# A minibinder against a DNA-binding domain-containing protein from Micrococcaceae

The starting design was a 91-residue minibinder that rested two helices and part of a β-sheet against its target, a DNA-binding domain-containing protein from Micrococcaceae. Nothing was measured experimentally: all structures and binding effects were computational predictions.

Target sequence, possibly a single domain: MVNNGGGMIIYGMAEAGSMADHIESVTEWDESIEQRLRSWAYSLIQPPVHGLEFTLVAGEDAGQSRAVILNIPASPDTPHFVMQRGSIRAPRRYGSHTVDMNERDIEQAYRRRFEDRRTADVSLAQLMERTVLGIPRSSVWLVAAAQPTRPRPGYAGRIPRDIAQNILASLMSSNPFLVDRTGMENVGLNPRPGYRKWRSTEPSRGEIRGIVDVHDDGSVSLAVKAVEARDQTWNAATDVHVMDAQTLPAYLLQLIRAAADGLSVVGDFQVSISMVSPIAGHPIFIRTFDQGGHLHDRNDLAPIYDFQPVTALVESAGSEADALEIVRGLALDIMNQGGSSALGSVYLKGKV

Starting binder sequence: MKKELEIKKEFEEYLRDVLERYLEYKKANDQKKLIALKIELLKKVESNEYIDVDINWLRLYFLIEDGKAYVVIEVEDEDGNEYEAEASVDV

The binder's first helix presented Tyr22 and Lys26 to target Glu185. Its second laid Ile35 against target Met172, placed Lys38 and Leu42 on Leu189, and paired Glu46 with Arg161. Its first strand made backbone hydrogen bonds to target Asn186 and Asn190, while binder Glu65 and Glu86 formed salt bridges with Arg205. Throughout, residues numbered up to 91 belong to the binder and higher numbers to the target.

## Gln31Arg and Glu86Leu

Gln31, in the second helix, grazed target Met172, Ser173 and Ser174, while Glu86 reached Arg205 from the third strand. Replacing them with arginine and leucine was predicted to be deleterious, so the starting design remained the current lead.

Arg31 hydrogen-bonded to the Met172 backbone, but Leu86 found no lasting partner. The lost salt bridge may have contributed, although the two effects were not separated.

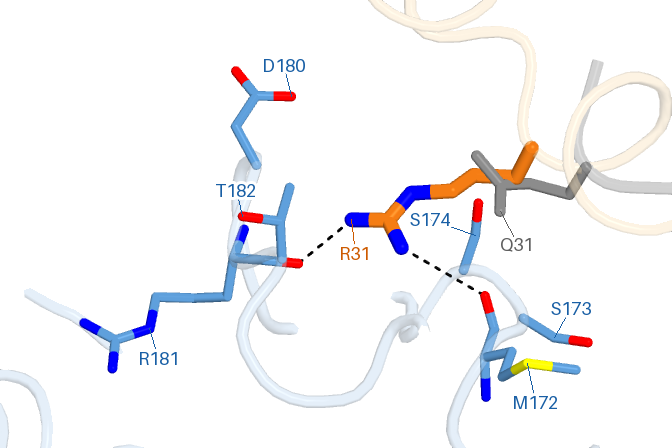
Gln31Arg near target Met172, Ser173 and Ser174, with the old side chain gray, the new one orange and target residues blue. Only one of the repeated predictions is pictured each time, with dashes for its possible hydrogen bonds; some don't hold up in repeat predictions, and the text doesn't count them.

## Leu60Asn and Tyr61Thr

In the first strand, Leu60 lay against target Leu189 and made a backbone hydrogen bond to Asn190, while Tyr61 touched Asn186 and Pro203. The candidate with asparagine and threonine here was predicted to be strongly deleterious and was discarded.

Asn60 lost both interactions, and Thr61 kept only Pro203. Trading a hydrophobic and an aromatic side chain for small polar ones probably loosened the strand's seat on the target.

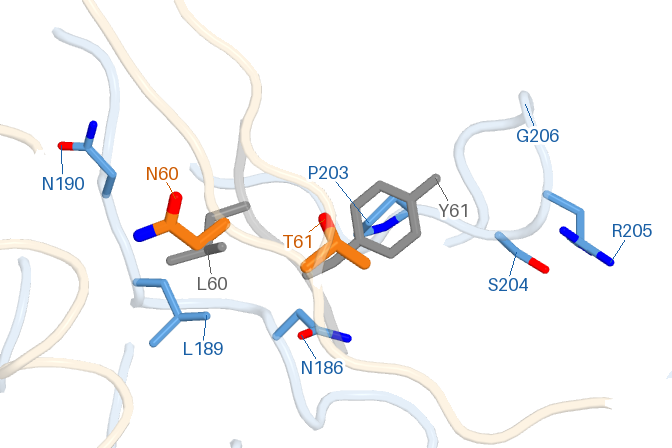
Leu60Asn and Tyr61Thr beside target Asn186, Leu189, Asn190 and Pro203.

## Ile39Leu and Trp57Tyr

Ile39, in the second helix, only brushed target Gln165 and Leu189, and Trp57, in the first strand, leaned on Arg192. Leucine and tyrosine at these positions were predicted to be beneficial, and the candidate became the current lead.

Leu39 now packed against Gln165, while Tyr57 preserved the aromatic contact with Arg192. Leucine branches farther from the backbone than isoleucine and may have filled the space better, but either substitution could have supplied the gain.

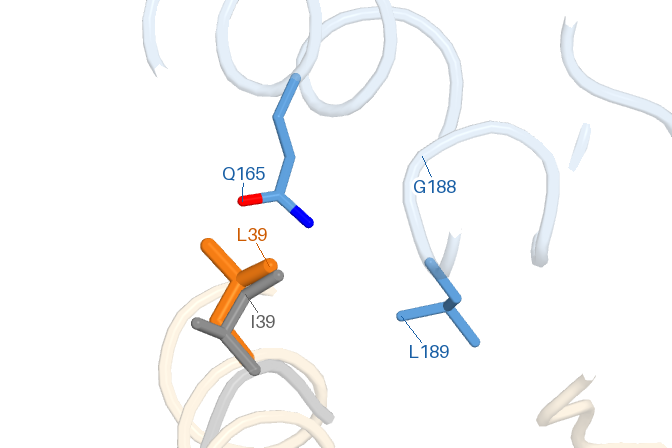
Ile39Leu with target Gln165, Gly188 and Leu189.

## Gln31Arg

In the new lead, Gln31 rested on target Ser173 and hydrogen-bonded to the Ser174 backbone. Arginine, introduced alone, was predicted to be deleterious and was not kept.

Arg31 skimmed several target loop residues without engaging any firmly. In this setting, the longer side chain apparently gave up a defined polar contact for little return.

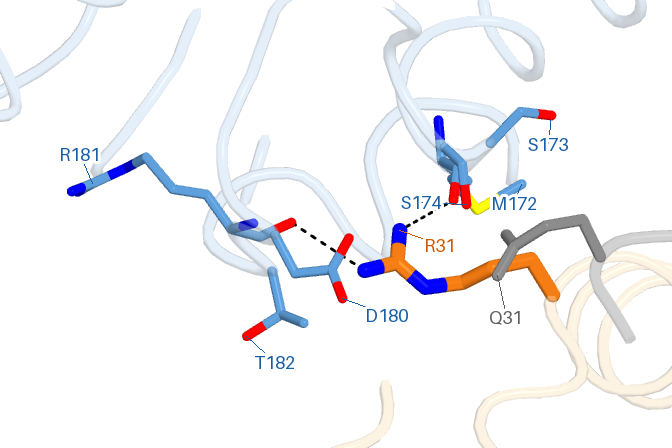
Gln31Arg near target Ser173, Ser174, Asp180 and Thr182.

## Leu39Glu and Arg59Lys

Leu39 packed against target Gln165, while Arg59, in the first strand, touched Pro203 and sat near the like charge of Arg192. The prediction for glutamate and lysine was deleterious, leaving the lead unchanged.

Lys59 hydrogen-bonded to target Thr201, and binder Glu76 gained a salt bridge with Arg192, but Glu39 made no sustained contact. A carboxylate, which is costly to bury, was plausibly a poor replacement for leucine's nonpolar surface.

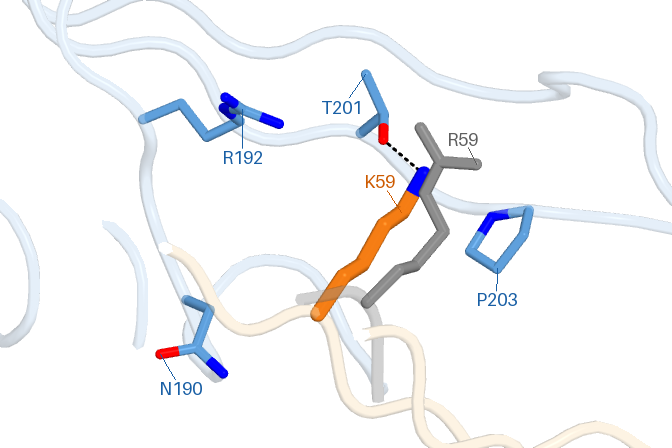
Arg59Lys among target Arg192, Thr201 and Pro203.

## Leu42Trp and Leu58Tyr

Leu42, in the second helix, met target Leu189, whereas Leu58, in the first strand, scarcely reached Asn190 and Arg192. Enlarging them to tryptophan and tyrosine was predicted to be strongly deleterious, and both leucines stayed.

Trp42 touched Gln165 and Leu189, and Tyr58 gained packing and a backbone hydrogen bond with Asn190. These added contacts did not explain the result. Two bulky rings may have crowded the binder's own helix and sheet.

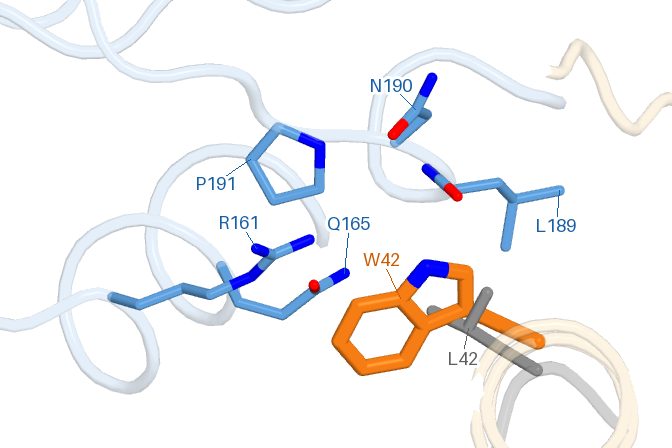
Leu42Trp beside target Gln165, Leu189 and Asn190.

## Leu58Val

Leu58, still only marginally in contact with target Asn190 and Arg192, was shortened to valine. This substitution was predicted to be beneficial and was carried forward.

Val58 made a backbone hydrogen bond to Asn190, and the second helix adjusted: Leu39 reached target Leu189, Leu42 reached Asn190, and Lys38 bonded to the Val187 backbone. Tyr22 and Lys38 lost their polar links to target Glu185. Tyr58 had made the same bond to Asn190, so the advantage may also have involved valine's compact, β-branched shape, which suits a strand.

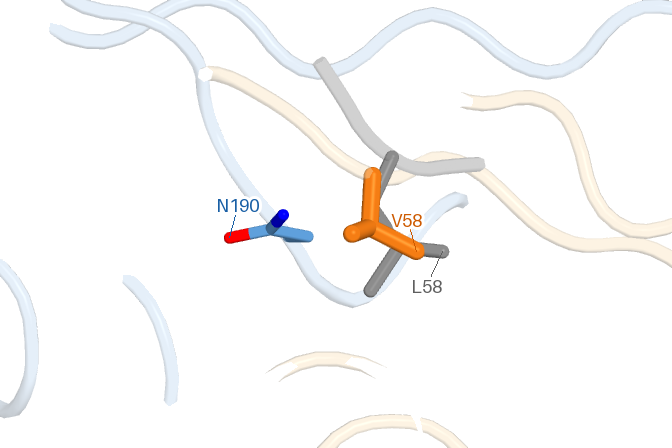
Leu58Val next to target Asn190.

## Glu65Asp and Glu76Lys

Glu65, in the first strand, formed a salt bridge with target Arg205, and Glu76, in the second, formed one with Arg192. Shortening the former and reversing the latter's charge was predicted to be strongly deleterious, and neither change was retained.

Asp65 kept its bridge, but Lys76 disengaged, and contacts shifted along the binder's helices. Charge reversal near a target arginine seemed the likelier cause.

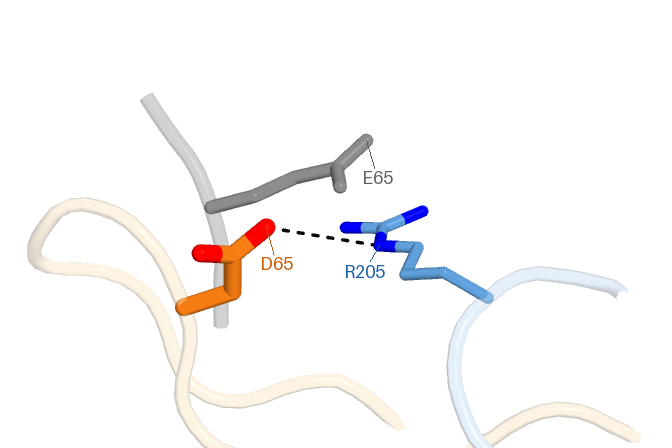
Glu65Asp next to target Arg205.

## Gln31Arg and Arg59Gln

Gln31 now only packed against target Ser173, while Arg59 hydrogen-bonded to Thr201 and touched Pro203. Exchanging their residue types was predicted to be beneficial, giving a new current lead.

Arg31 formed a salt bridge with Glu185, hydrogen-bonded to the backbones of Met172 and Gly183, and lay along Ser173, Ser174 and Gly183. Gln59 kept Pro203 and bonded to the Thr201 backbone, perhaps also easing repulsion from Arg192. Arginine at position 31 had been unfavorable earlier, so its value probably depended on context, such as Lys38 having released Glu185. Neither substitution could be credited alone.

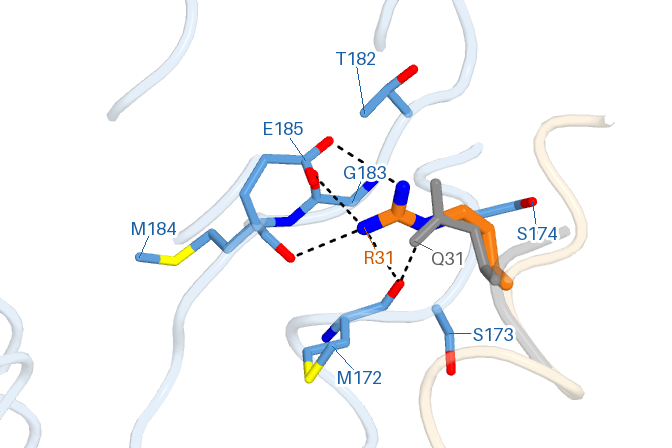
Gln31Arg with target Met172, Ser173, Gly183 and Glu185.

## Tyr61Arg and Glu86His

Tyr61 covered target Pro203 and Ser204 and hydrogen-bonded to the backbone of Arg205, the salt-bridge partner of Glu86. With arginine and histidine in their places, the predicted effect was strongly deleterious, and the lead stood.

The candidate could not be placed reliably on the target, so its contacts were uncertain. Adding positive charge and removing an acid near Arg205 may have been responsible.

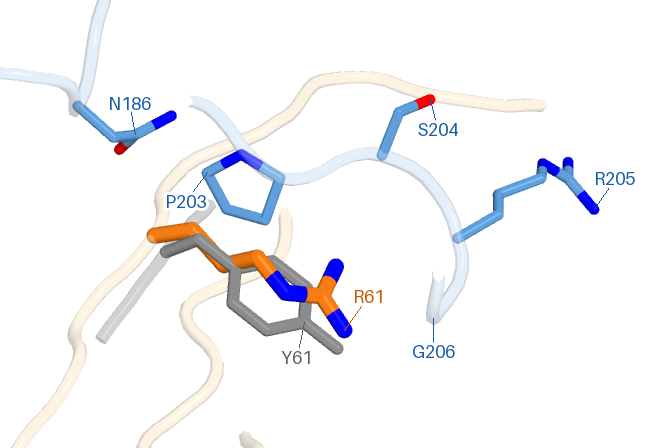
Tyr61Arg near target Pro203, Ser204 and Arg205.

## Val72Leu and Glu76Pro

In the second strand, Val72 grazed target Arg205 and Glu76 paired with Arg192. Leucine and proline here were predicted to be strongly deleterious and were dropped.

Again, no dependable binding arrangement emerged. Proline lacks both the carboxylate and a backbone NH, so it could have disrupted the sheet as well as the salt bridge.

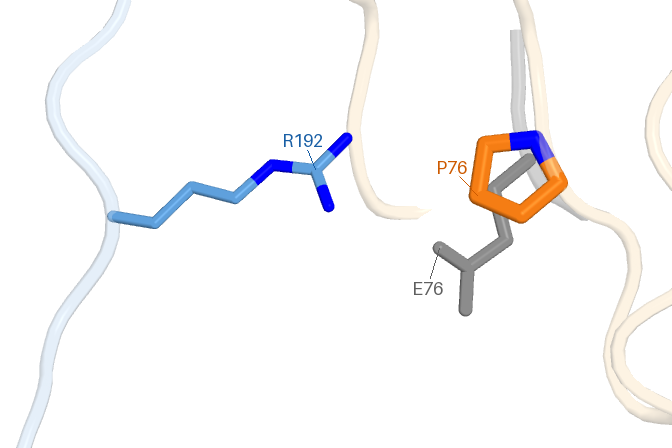
Glu76Pro near target Arg192.

## Asn29Ser and Tyr70Arg

Asn29, in a binder loop, lightly touched target Asp180, Arg181 and Thr182, and Tyr70, in the second strand, brushed Arg205. A strongly deleterious effect was predicted for serine and arginine, so the lead was retained.

Ser29 had no persistent contact, Arg70 brought positive charge close to Arg205, and binder Arg31 lost its hold on Ser174 and Gly183. Repulsion was a plausible cause, since charges interact even without close packing.

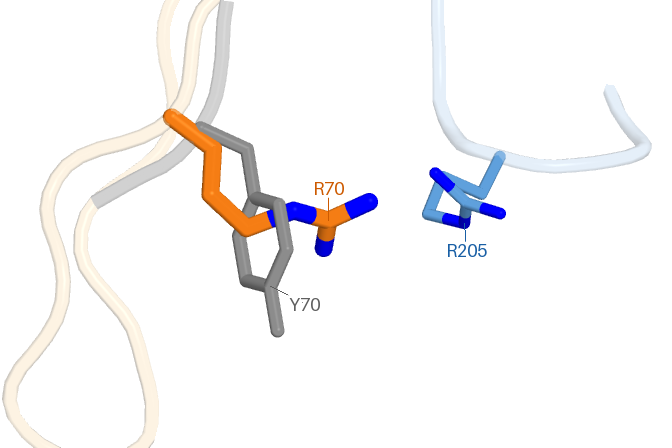
Tyr70Arg beside target Arg205.

## Arg31Lys and Ile35Val

Arg31 linked target Glu185 with the Met172 and Gly183 backbones, while Ile35, one helical turn away, contacted Ala169, Met172 and Ser173. Substitution with lysine and valine was predicted to be deleterious and was not adopted.

Lys31 kept the salt bridge and the Ser173 contact but neither backbone hydrogen bond, and Val35 reached only Met172. Preserving charge and hydrophobicity was apparently insufficient without arginine's multiple donors, isoleucine's extra reach, or both.

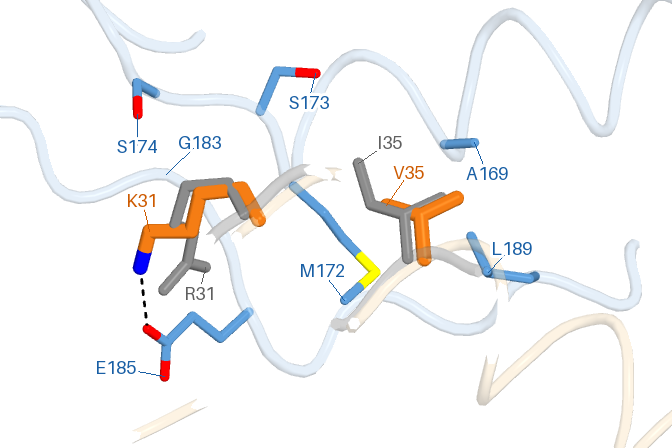
Arg31Lys and Ile35Val with target Ala169, Met172, Ser173, Gly183 and Glu185.

## Leu42Ser and Tyr57Glu

Leu42 rested on target Asn190, while Tyr57 lay against Asn190 and Arg192 and hydrogen-bonded to the Asn190 backbone. Serine and glutamate together were predicted to be strongly deleterious, and the candidate was set aside.

Glu57 formed a salt bridge with Arg192, but Ser42 merely grazed Leu189, and binder Arg31 lost its bonds to the target backbone. The new charge pair seemingly could not repay the lost packing around Asn190.

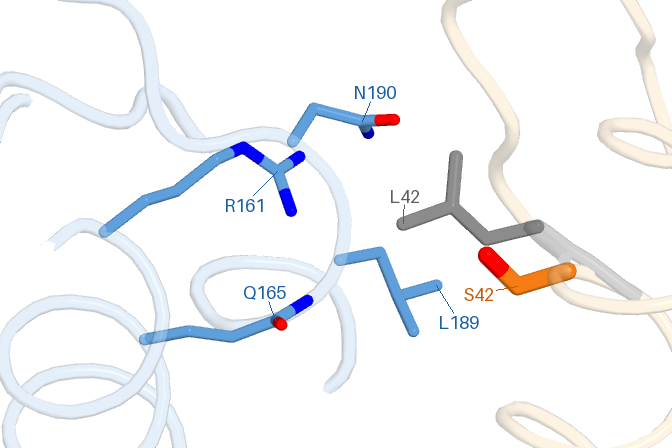
Leu42Ser near target Gln165, Leu189 and Asn190.

## Lys38Arg and Gln59Asp

Lys38 lay across target Met172 and Leu189 and bonded to the Val187 backbone, while Gln59 touched Pro203 and bonded to the Thr201 backbone. Changing them to arginine and aspartate was predicted to be deleterious, and the lead was unchanged.

Both kept their packing, and Arg38 gained a salt bridge with target Glu202, but both hydrogen bonds disappeared. Side-chain length and donor placement may have mattered more than the added charge pair.

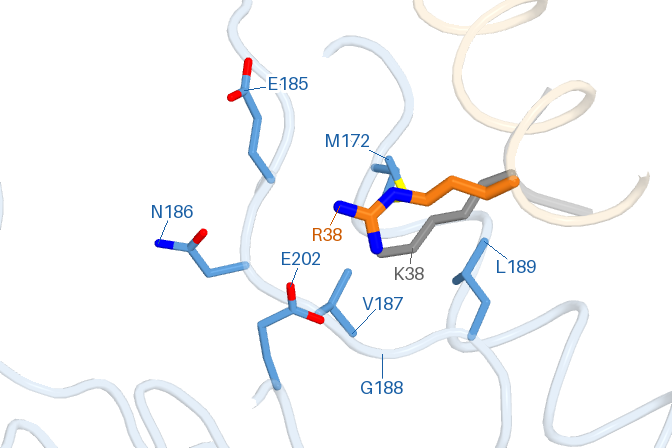
Lys38Arg among target Met172, Val187, Leu189 and Glu202.

## The final design and the target's preferences

The best design carried Gln31Arg, Ile39Leu, Trp57Tyr, Leu58Val and Arg59Gln. Together they were predicted to be strongly beneficial relative to the start, with a confidently modelled interface.

Final binder sequence: MKKELEIKKEFEEYLRDVLERYLEYKKANDRKKLIALKLELLKKVESNEYIDVDINYVQLYFLIEDGKAYVVIEVEDEDGNEYEAEASVDV

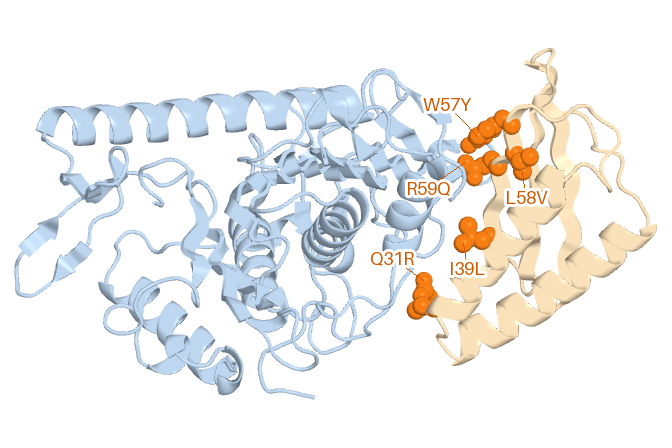
The final complex, with the target pale blue, the binder pale orange and side chains that differ from the start as orange spheres.

On the binder's second helix, the predictions favored medium-sized aliphatic side chains at positions 35, 39 and 42, facing target Met172, Gln165, Leu189 and Asn190. Lys38 and, in the final context, Arg31 supplied hydrogen bonds to the target backbone. The first strand did best with tyrosines at 57 and 61, compact valine at 58, neutral glutamine at 59 and leucine at 60. Glutamates at 65, 76 and 86 complemented target Arg205 and Arg192.

Although most substitutions were tested in pairs, the predictions argued against adding positive charge or removing acids near those arginines, placing bulky rings at both 42 and 58, introducing proline into the sheet, and replacing packing residues with small or charged ones.